# A minibinder for a YgjP-like metallopeptidase domain

One arginine, the last of four in a row, stands out at this site: the binder pairs with its backbone, leans against it and offers it an opposite charge. It belongs to the target, a YgjP-like metallopeptidase domain-containing protein from Actinomycetota. All structures here are predicted, and every binding outcome is inferred from them without any measurement.

Target sequence: MGAPQVEVRRSKRRRRTVSAYRDGEKVVVLIPASLTRAEERDWVATMVARLERSEQRRTPTDDELLQRARTLSDDYLGGLAVPESVRWVDNQQARWGSCSPGDRSIRLSSRLQGMPAWVLDYVVVHELAHLIEPAHDERFWSWVNRYPQAERAKGYLLGWSAAAQVEPPPGESDEID

Starting binder, 72 residues: NFLSGLIRQKKEPMGNSPDDRFFDGLLRLLRKMKRFAMSQNPTDKEKEDIEEYFEELDHELRKARRRARRRR

Computed backbone of the complex, before any changes:
């Protein structure tokens, strides 16, 4: 694993602020000119790590979603669920995700875009399991529960739904199972 | 993707004189102006410039506040 390319820029106008962004293949880190070399090393490491975490939280494209789904199928479902497409949809307020087994397509609610990756991954695994077991029976749940954070993610989504509404709409809660 | 962090520094003592309230109000206004500038979809280079410009202004306002406190 090679070290990332990092360009450090010192600014005399900065007093107490550090910044970072990616410029092509390198990360630019801006720091006050007054920092010592030890302080510079510590802040560069901190800001590179923060930037990488933020980049991991950006919205995946449809192609990235498809690759992510295939990786999750390999990791947790024995590679048996093979989706043809995964895409974001904005008009899916009653469901977090849906699956059309006939054409092997999965749709994910755009509401998931602001949630932790492990919540997104749960919904993807749940929809992938429909490609193996169409009904929500004991066999279906045995597949979904191979994802280690399944219970944690279900709790997150239930909590999100409760916090987002004063009074839930009819039928909304039956979409999370 | 542009991220900023704040280097921890020892906080200045809080004051409650009319001069303190005036400078504190100006510092709050400055932060609002920076937030607005950052909300205008600036490029990464523009974000660098905004960050540096507002930090310089913040510094000068705090320096002026310290001078006013000493004259009391």
């Amino acid at each position: 694993m090679g070290a990332p390319q990092v360009e450090v820029r010192r600014s005399k106008r900065r007093r107490r602020t550090v910044s970072a962004y990616r410029d092509g293949e390198k990360v630019v880190v801006l720091i006050p000119a007054s920092l010592t070399r030890a302080e510079e090393r510590d802040w560069v490491a901190t800001m590179v790590a923060r930037l990488e975490r933020s980049e991991q939280r950006r919205t995946p494209t449809d192609d990235e979603l498809l690759q992510r789904a295939r990786t999750l199928s390999d990791d947790y479902l024995g590679g048996l669920a093979v989706p043809e497409s995964v895409r974001w949809v904005d008009n899916q307020q009653a469901r977090w995700g849906s699956c059309s087994p006939g054409d092997r397509s999965i749709r994910l609610s755009s509401r998931l875009q602001g949630m932790p990756a492990w919540v997104l991954d749960y919904v993807v695994v749940h929809e992938l399991a429909h490609l193996i077991e169409p009904a929500h029976d004991e066999r279906f749940w045995s597949w979904v529960n191979r994802y280690p954070q399944a219970e944690r993610a279900k709790g997150y989504l239930l909590g999100w739904s409760a916090a987002a509404q004063v009074e839930p709409p009819p039928g909304e809660s039956d979409e999370i199972d | 993707n542009f991220l900023s962090g704040l280097i921890r520094q020892k906080k200045e003592p809080m004051g409650n004189s009319p001069d303190d309230r005036f400078f504190d109000g100006l510092l709050r206004l400055l932060r609002k102006m920076k937030r607005f500038a950052m909300s205008q979809n600036p490029t990464d280079k523009e974000k660098e410039d905004i960050e540096e410009y507002f930090e310089e202004l913040d510094h000068e306002l705090r320096k002026a506040r310290r001078r006013a406190r000493r004259r009391r």

The binder's first strand pairs with the target's strand at V18 and A20, beside a target helix bearing W43, M47, R50 and L51. The binder's second helix turns an acidic face toward the target's arginine loop, R13 to R16. Each round mutates the working design, meaning the best binder so far, and is compared with it.

## The paired strand and the binder's helices

Problem 1. Binder L3 pairs its backbone with target A20 and rests against target R50 and L51. What does L3S do?

Solution. Predicted affinity is lower, and the variant cannot be placed reliably on the target. Serine probably offers too little nonpolar surface to the target helix.

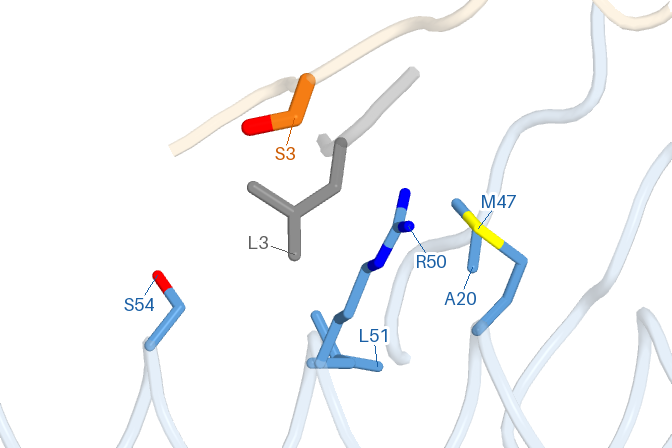
L3S laid onto the earlier pose, with the old side chain gray, the new one orange and target A20, M47, R50, L51 and S54 blue. Only one of the repeated predictions is pictured each time, with dashes for its possible hydrogen bonds; the text goes by what most predictions agree on, which may be fewer bonds.

Problem 2. Binder F36, in the first helix, has no lasting contact with the target. How does F36Q fare?

Solution. Predicted affinity is much lower, and no dependable complex emerges. Interface contacts do not explain this, though the ring may support the binder's own fold.

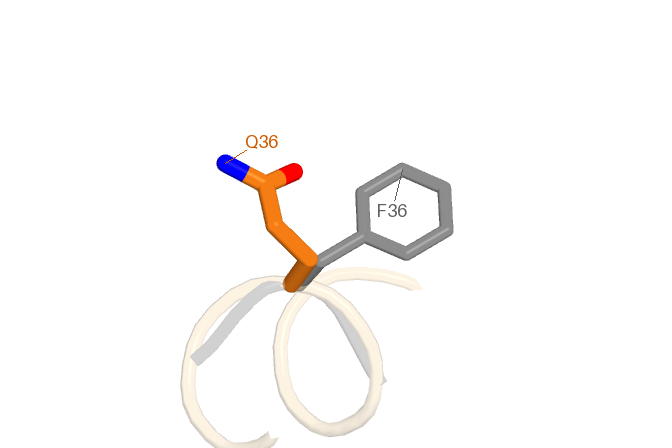
F36Q laid onto the earlier pose, with no target residue near enough to draw.

Problem 3. Binder I7, just past the strand, pairs with the backbone of target R16 and nestles among target V18, P32, L35 and W43. Binder E52, in the second helix, hydrogen-bonds to target S11 and forms a salt bridge with target R14. What follows from I7F with E52Y?

Solution. The pair gives much lower predicted affinity and an uncertain placement. Phenylalanine may crowd the pocket, and tyrosine removes a charge suited to the arginines. Either could be responsible.

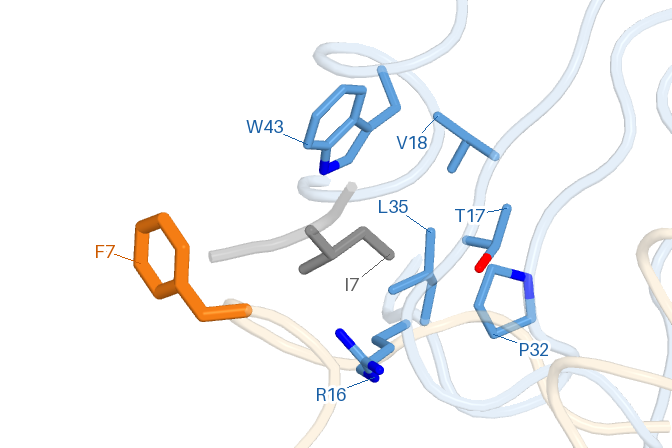
I7F laid onto the earlier pose among target R16, V18, P32, L35 and W43.

Problem 4. Binder E51, in the second helix, lies against target R14 and T17. What is the effect of E51S?

Solution. Predicted affinity is much lower, with no trustworthy pose to inspect. A negative charge near the arginine loop may matter even without a steady salt bridge.

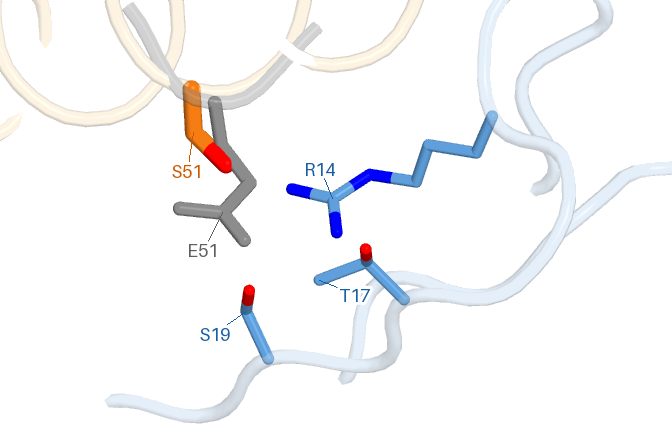
E51S laid onto the earlier pose beside target R14, T17 and S19.

Problem 5. Target R16 touches L6 in the binder's strand and forms a salt bridge with D58 in its second helix. What happens with L6Y and D58G?

Solution. This variant has lower predicted affinity, and its contacts are unresolved. Glycine removes the charge and may loosen the helix, but its effect cannot be separated from the tyrosine's.

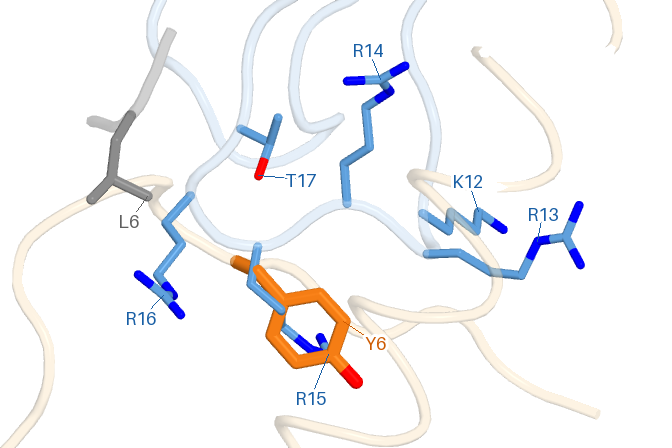
L6Y laid onto the earlier pose near target K12 through T17.

Problem 6. The working design is still the starting binder, with L3 paired to target A20 and touching target R50 and L51. What does L3V do?

Solution. Predicted affinity is higher, and L3V joins the working design. Valine keeps those contacts and adds packing against target A20 and M47, while binder S4 trades a hydrogen bond to target S19 for one from its backbone to target R50. A compact, strand-favoring side chain probably seats better here.

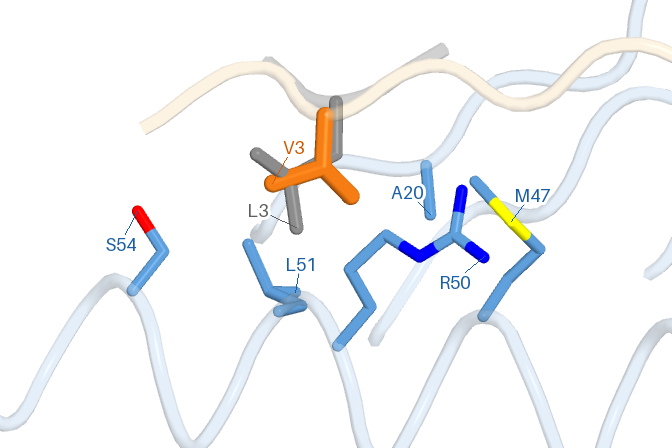
L3V beside target A20, M47, R50 and L51, with the old binder laid onto the new pose.

## The acidic face and the neighboring strand

Problem 7. Binder N41, in a loop, makes no steady target contact, and binder E51 now only grazes target R14, T17 and S19. How does N41M with E51R compare?

Solution. Predicted affinity is much lower, and the binder's position is uncertain. Repulsion between the new arginine and target R14 is plausible, although N41M may contribute.

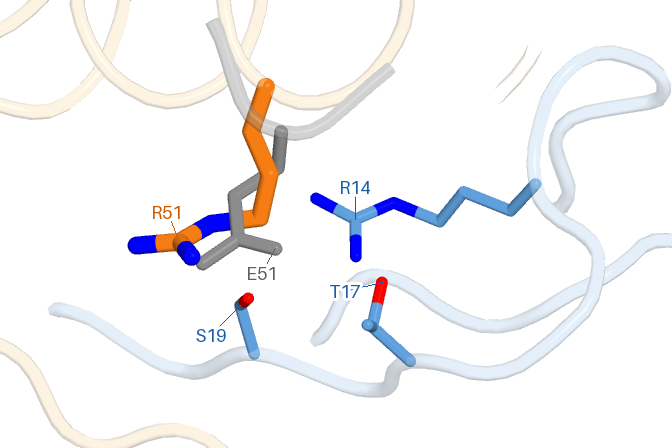
E51R beside target R14, T17 and S19.

Problem 8. Binder V3 sits among target A20, M47, R50 and L51, and the backbone of binder S4 hydrogen-bonds to target R50. What do V3I and S4W do together?

Solution. They give much lower predicted affinity and no reliable model of the complex. Added bulk at either position may disturb the strand pairing.

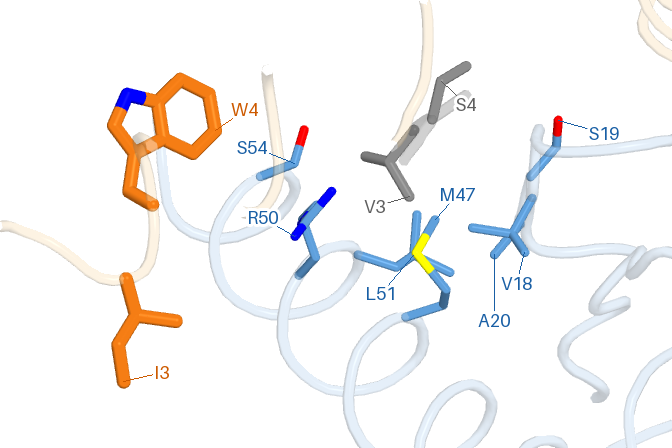
V3I and S4W laid onto the earlier pose near target S19, A20, M47, R50 and L51.

Problem 9. Binder E48, in the second helix, forms a salt bridge with target R9, hydrogen-bonds to target Y21 and touches target Y21 and L30. What comes of E48D?

Solution. Predicted affinity is lower. The shorter acid keeps the packing but moves its salt bridge to target R14 and its hydrogen bond to target S19. This exchange does not clearly explain the decline.

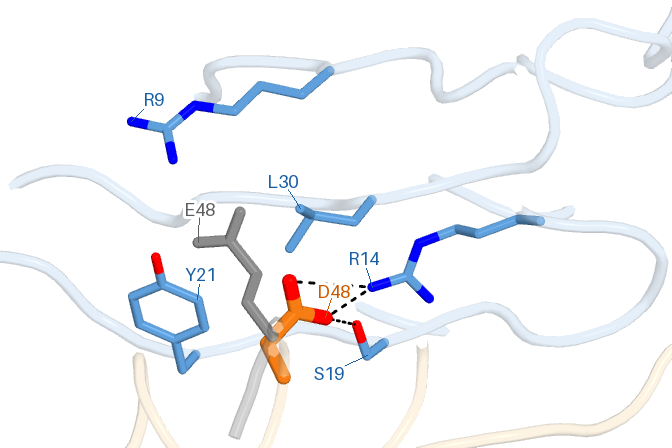
E48D among target R9, R14, S19, Y21 and L30.

Problem 10. Binder Q40 is a loop residue with no stable target partner. Binder E55, in the second helix, hydrogen-bonds to the backbone of target R15, R16 and T17 and to the T17 side chain. What about Q40E with E55L?

Solution. Predicted affinity ends up much lower, and no convincing pose appears. Leucine's side chain cannot accept hydrogen bonds, a likely cause, though Q40E is not tested separately.

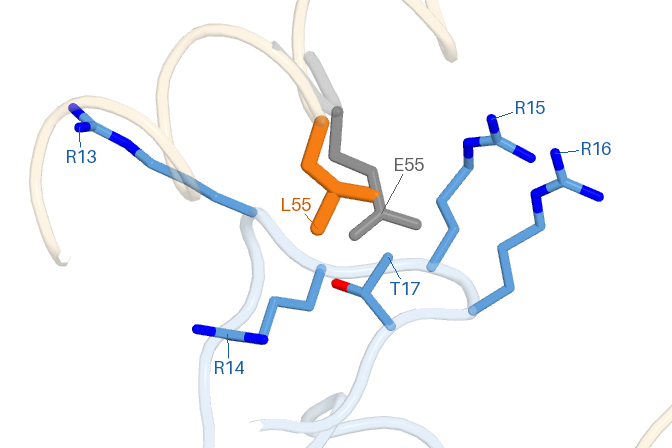
E55L laid onto the earlier pose against target R13 through T17.

Problem 11. Binder H59, farther along that helix, touches and hydrogen-bonds to target R15. What does H59E change?

Solution. Predicted affinity is about the same, so the working design keeps histidine. Glutamate forms a salt bridge with target R15, and binder E52 gains one with target R13. Competition from water may leave these charge pairs worth little more than the earlier contacts.

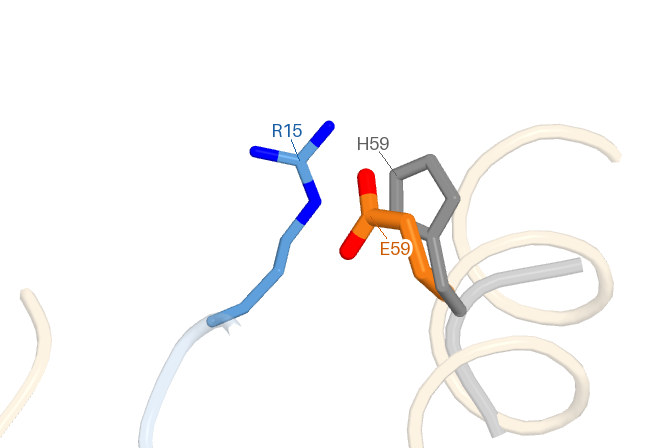
H59E beside target R15.

Problem 12. Binder I7 occupies the pocket of target V18, P32, L35 and W43, while binder E56, on the acidic face, forms a salt bridge with target R13. How does I7M with E56W fare?

Solution. The result is much lower predicted affinity, with the arrangement left in doubt. Flexible methionine may fill the pocket less snugly, and tryptophan replaces a complementary charge with bulk. Their shares are unknown.

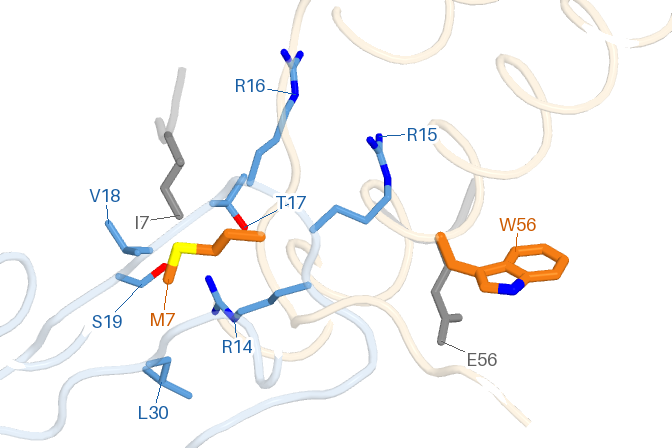
I7M and E56W laid onto the earlier pose near target R14 through S19 and L30.

## Around the target's strand

Problem 13. Binder F2, in the strand, lies on target S19 and Y21, and binder E51 brushes target R14, T17 and S19. What do F2Y and E51D do?

Solution. Together they give higher predicted affinity, and both enter the working design. Tyrosine keeps the ring packing and adds a hydrogen bond to target S19. Aspartate barely reaches target R14 and S19, while binder E52 gains a salt bridge with target R13. Each mutation preserves the old chemical character, and either might supply the gain.

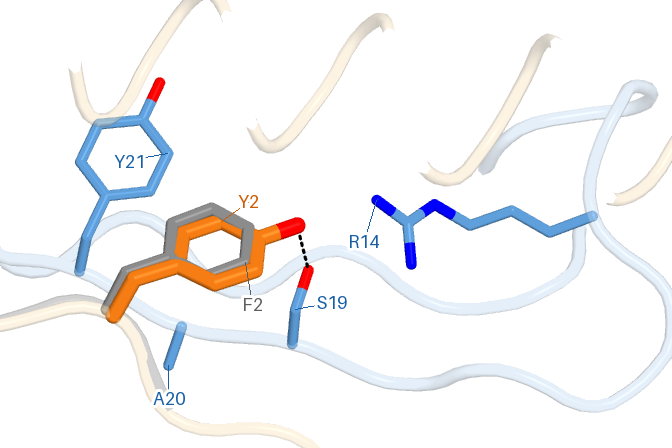
F2Y beside target R14, S19, A20 and Y21.

Problem 14. Binder D44, early in the second helix, touches target Y21. Binder E48 pairs with the charge of target R9, hydrogen-bonds to Y21 and touches target L30. What follows from D44L with E48F?

Solution. Predicted affinity is much lower. Both new side chains meet target Y21, and phenylalanine also touches target S19 and L30, but the glutamate's polar bonds vanish. Binder Y2 loses its packing on Y21, suggesting that the new nonpolar bulk displaces a neighbor.

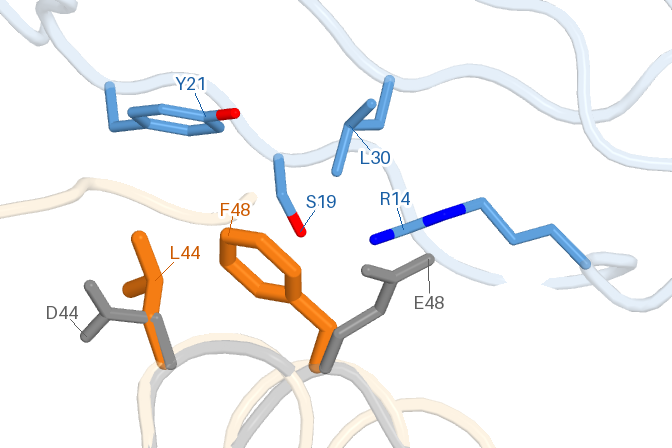
D44L and E48F near target R14, S19, Y21 and L30, with the old binder laid onto the new pose.

Problem 15. Binder V3 fits against target A20, M47, R50 and L51, and binder Q9, in a loop, touches target R16. What happens with V3D and Q9Y?

Solution. This pair has much lower predicted affinity. Aspartate keeps the backbone pairing and forms a salt bridge with target R50, but stops packing against target A20 and L51. The tyrosine finds no steady partner, and binder N1 lets go of target S54. A charge in this largely nonpolar niche probably costs more than the bridge returns, though Q9Y may share the blame.

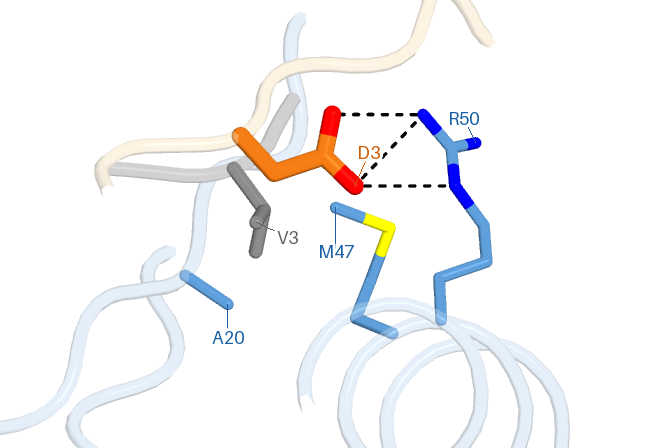
V3D beside target A20, M47 and R50, with the old binder laid onto the new pose.

Problem 16. Binder N1, at the chain's tip, hydrogen-bonds to target S54, and binder I7 sits among target R16, V18, P32, L35 and W43. How does N1R with I7Y compare?

Solution. Predicted affinity is lower. The arginine leaves S54 to lie against target E55 and R58, close to the latter's positive charge. Tyrosine keeps the backbone pairing and hydrogen-bonds to target E39, but loses target V18 and P32. Repulsion, a poorer pocket fit or both could account for this.

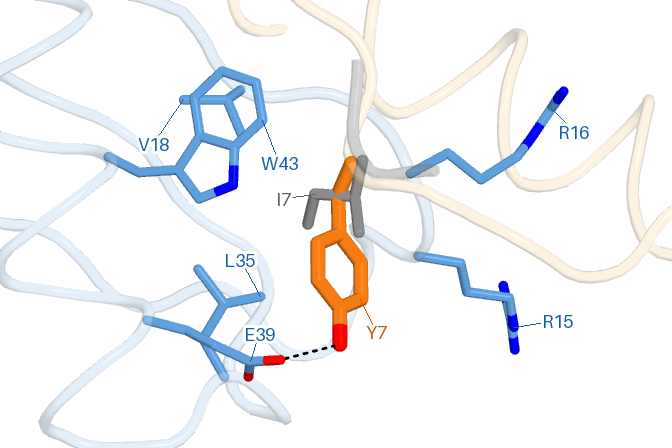
I7Y among target R16, V18, L35, E39 and W43, with the old binder laid onto the new pose.

Problem 17. Binder E48 contacts target R9, Y21 and L30, and binder E55 hydrogen-bonds to the backbone of target R15, R16 and T17. What do E48A and E55D do?

Solution. Predicted affinity is higher, and both are carried forward. Aspartate retains the glutamate's hydrogen bonds. Alanine gives up the bridge to target R9 but touches target Y21 and bonds through its backbone to target R14. Binder N1, K45 and D51 gain contacts with target R22, Y21 and S19 respectively, while binder Y2 loses its contacts. Shorter side chains may let the helix settle closer, but neither mutation can be credited alone.

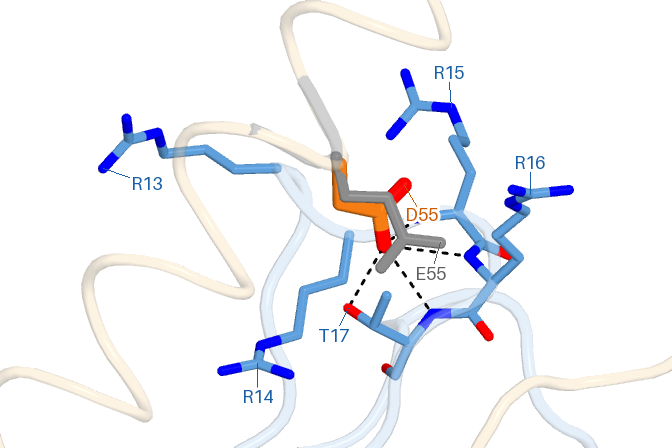
E55D against target R13 through T17, with the old binder laid onto the new pose.

## The whole interface

The best design comes from round 17 and carries F2Y, L3V, E48A, E51D and E55D. Its predicted affinity is much higher than the starting binder's, and its interface is modelled with confidence.

Final sequence: NYVSGLIRQKKEPMGNSPDDRFFDGLLRLLRKMKRFAMSQNPTDKEKADIDEYFDELDHELRKARRRARRRR

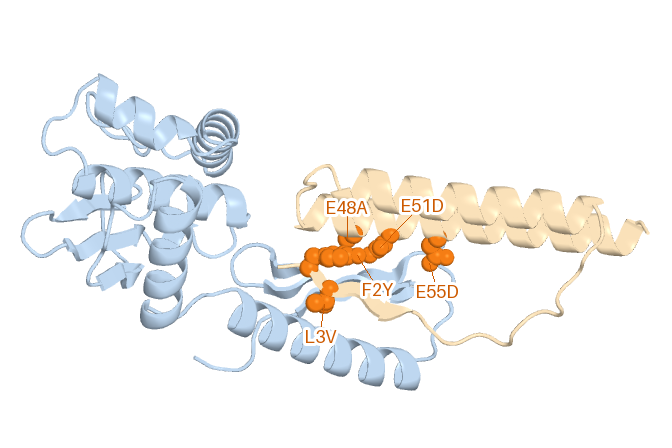
The final complex, with the target pale blue, the binder pale orange and side chains that differ from the start as orange spheres.

The predictions favor a binder strand that pairs with target R16, V18 and A20 and carries branched nonpolar anchors: valine at binder position 3, against target M47 and L51, and isoleucine at 7, in the pocket by target W43. They also favor an acidic helix facing the arginine loop, with carboxylates at binder positions 51, 52, 55 and 56, the one at 55 holding the loop's backbone. Alanine at 48 does well alongside aspartate at 55.

The predictions disfavor serine at binder position 3 or 51, aspartate at 48 and glutamine in place of F36, even though F36 lies off the interface. Paired mutations suggest, less firmly, avoiding a charge at 3, extra bulk at 3 and 4, rings or methionine at 7, large nonpolar groups at 44 and 48, and positive charges near the target's arginines.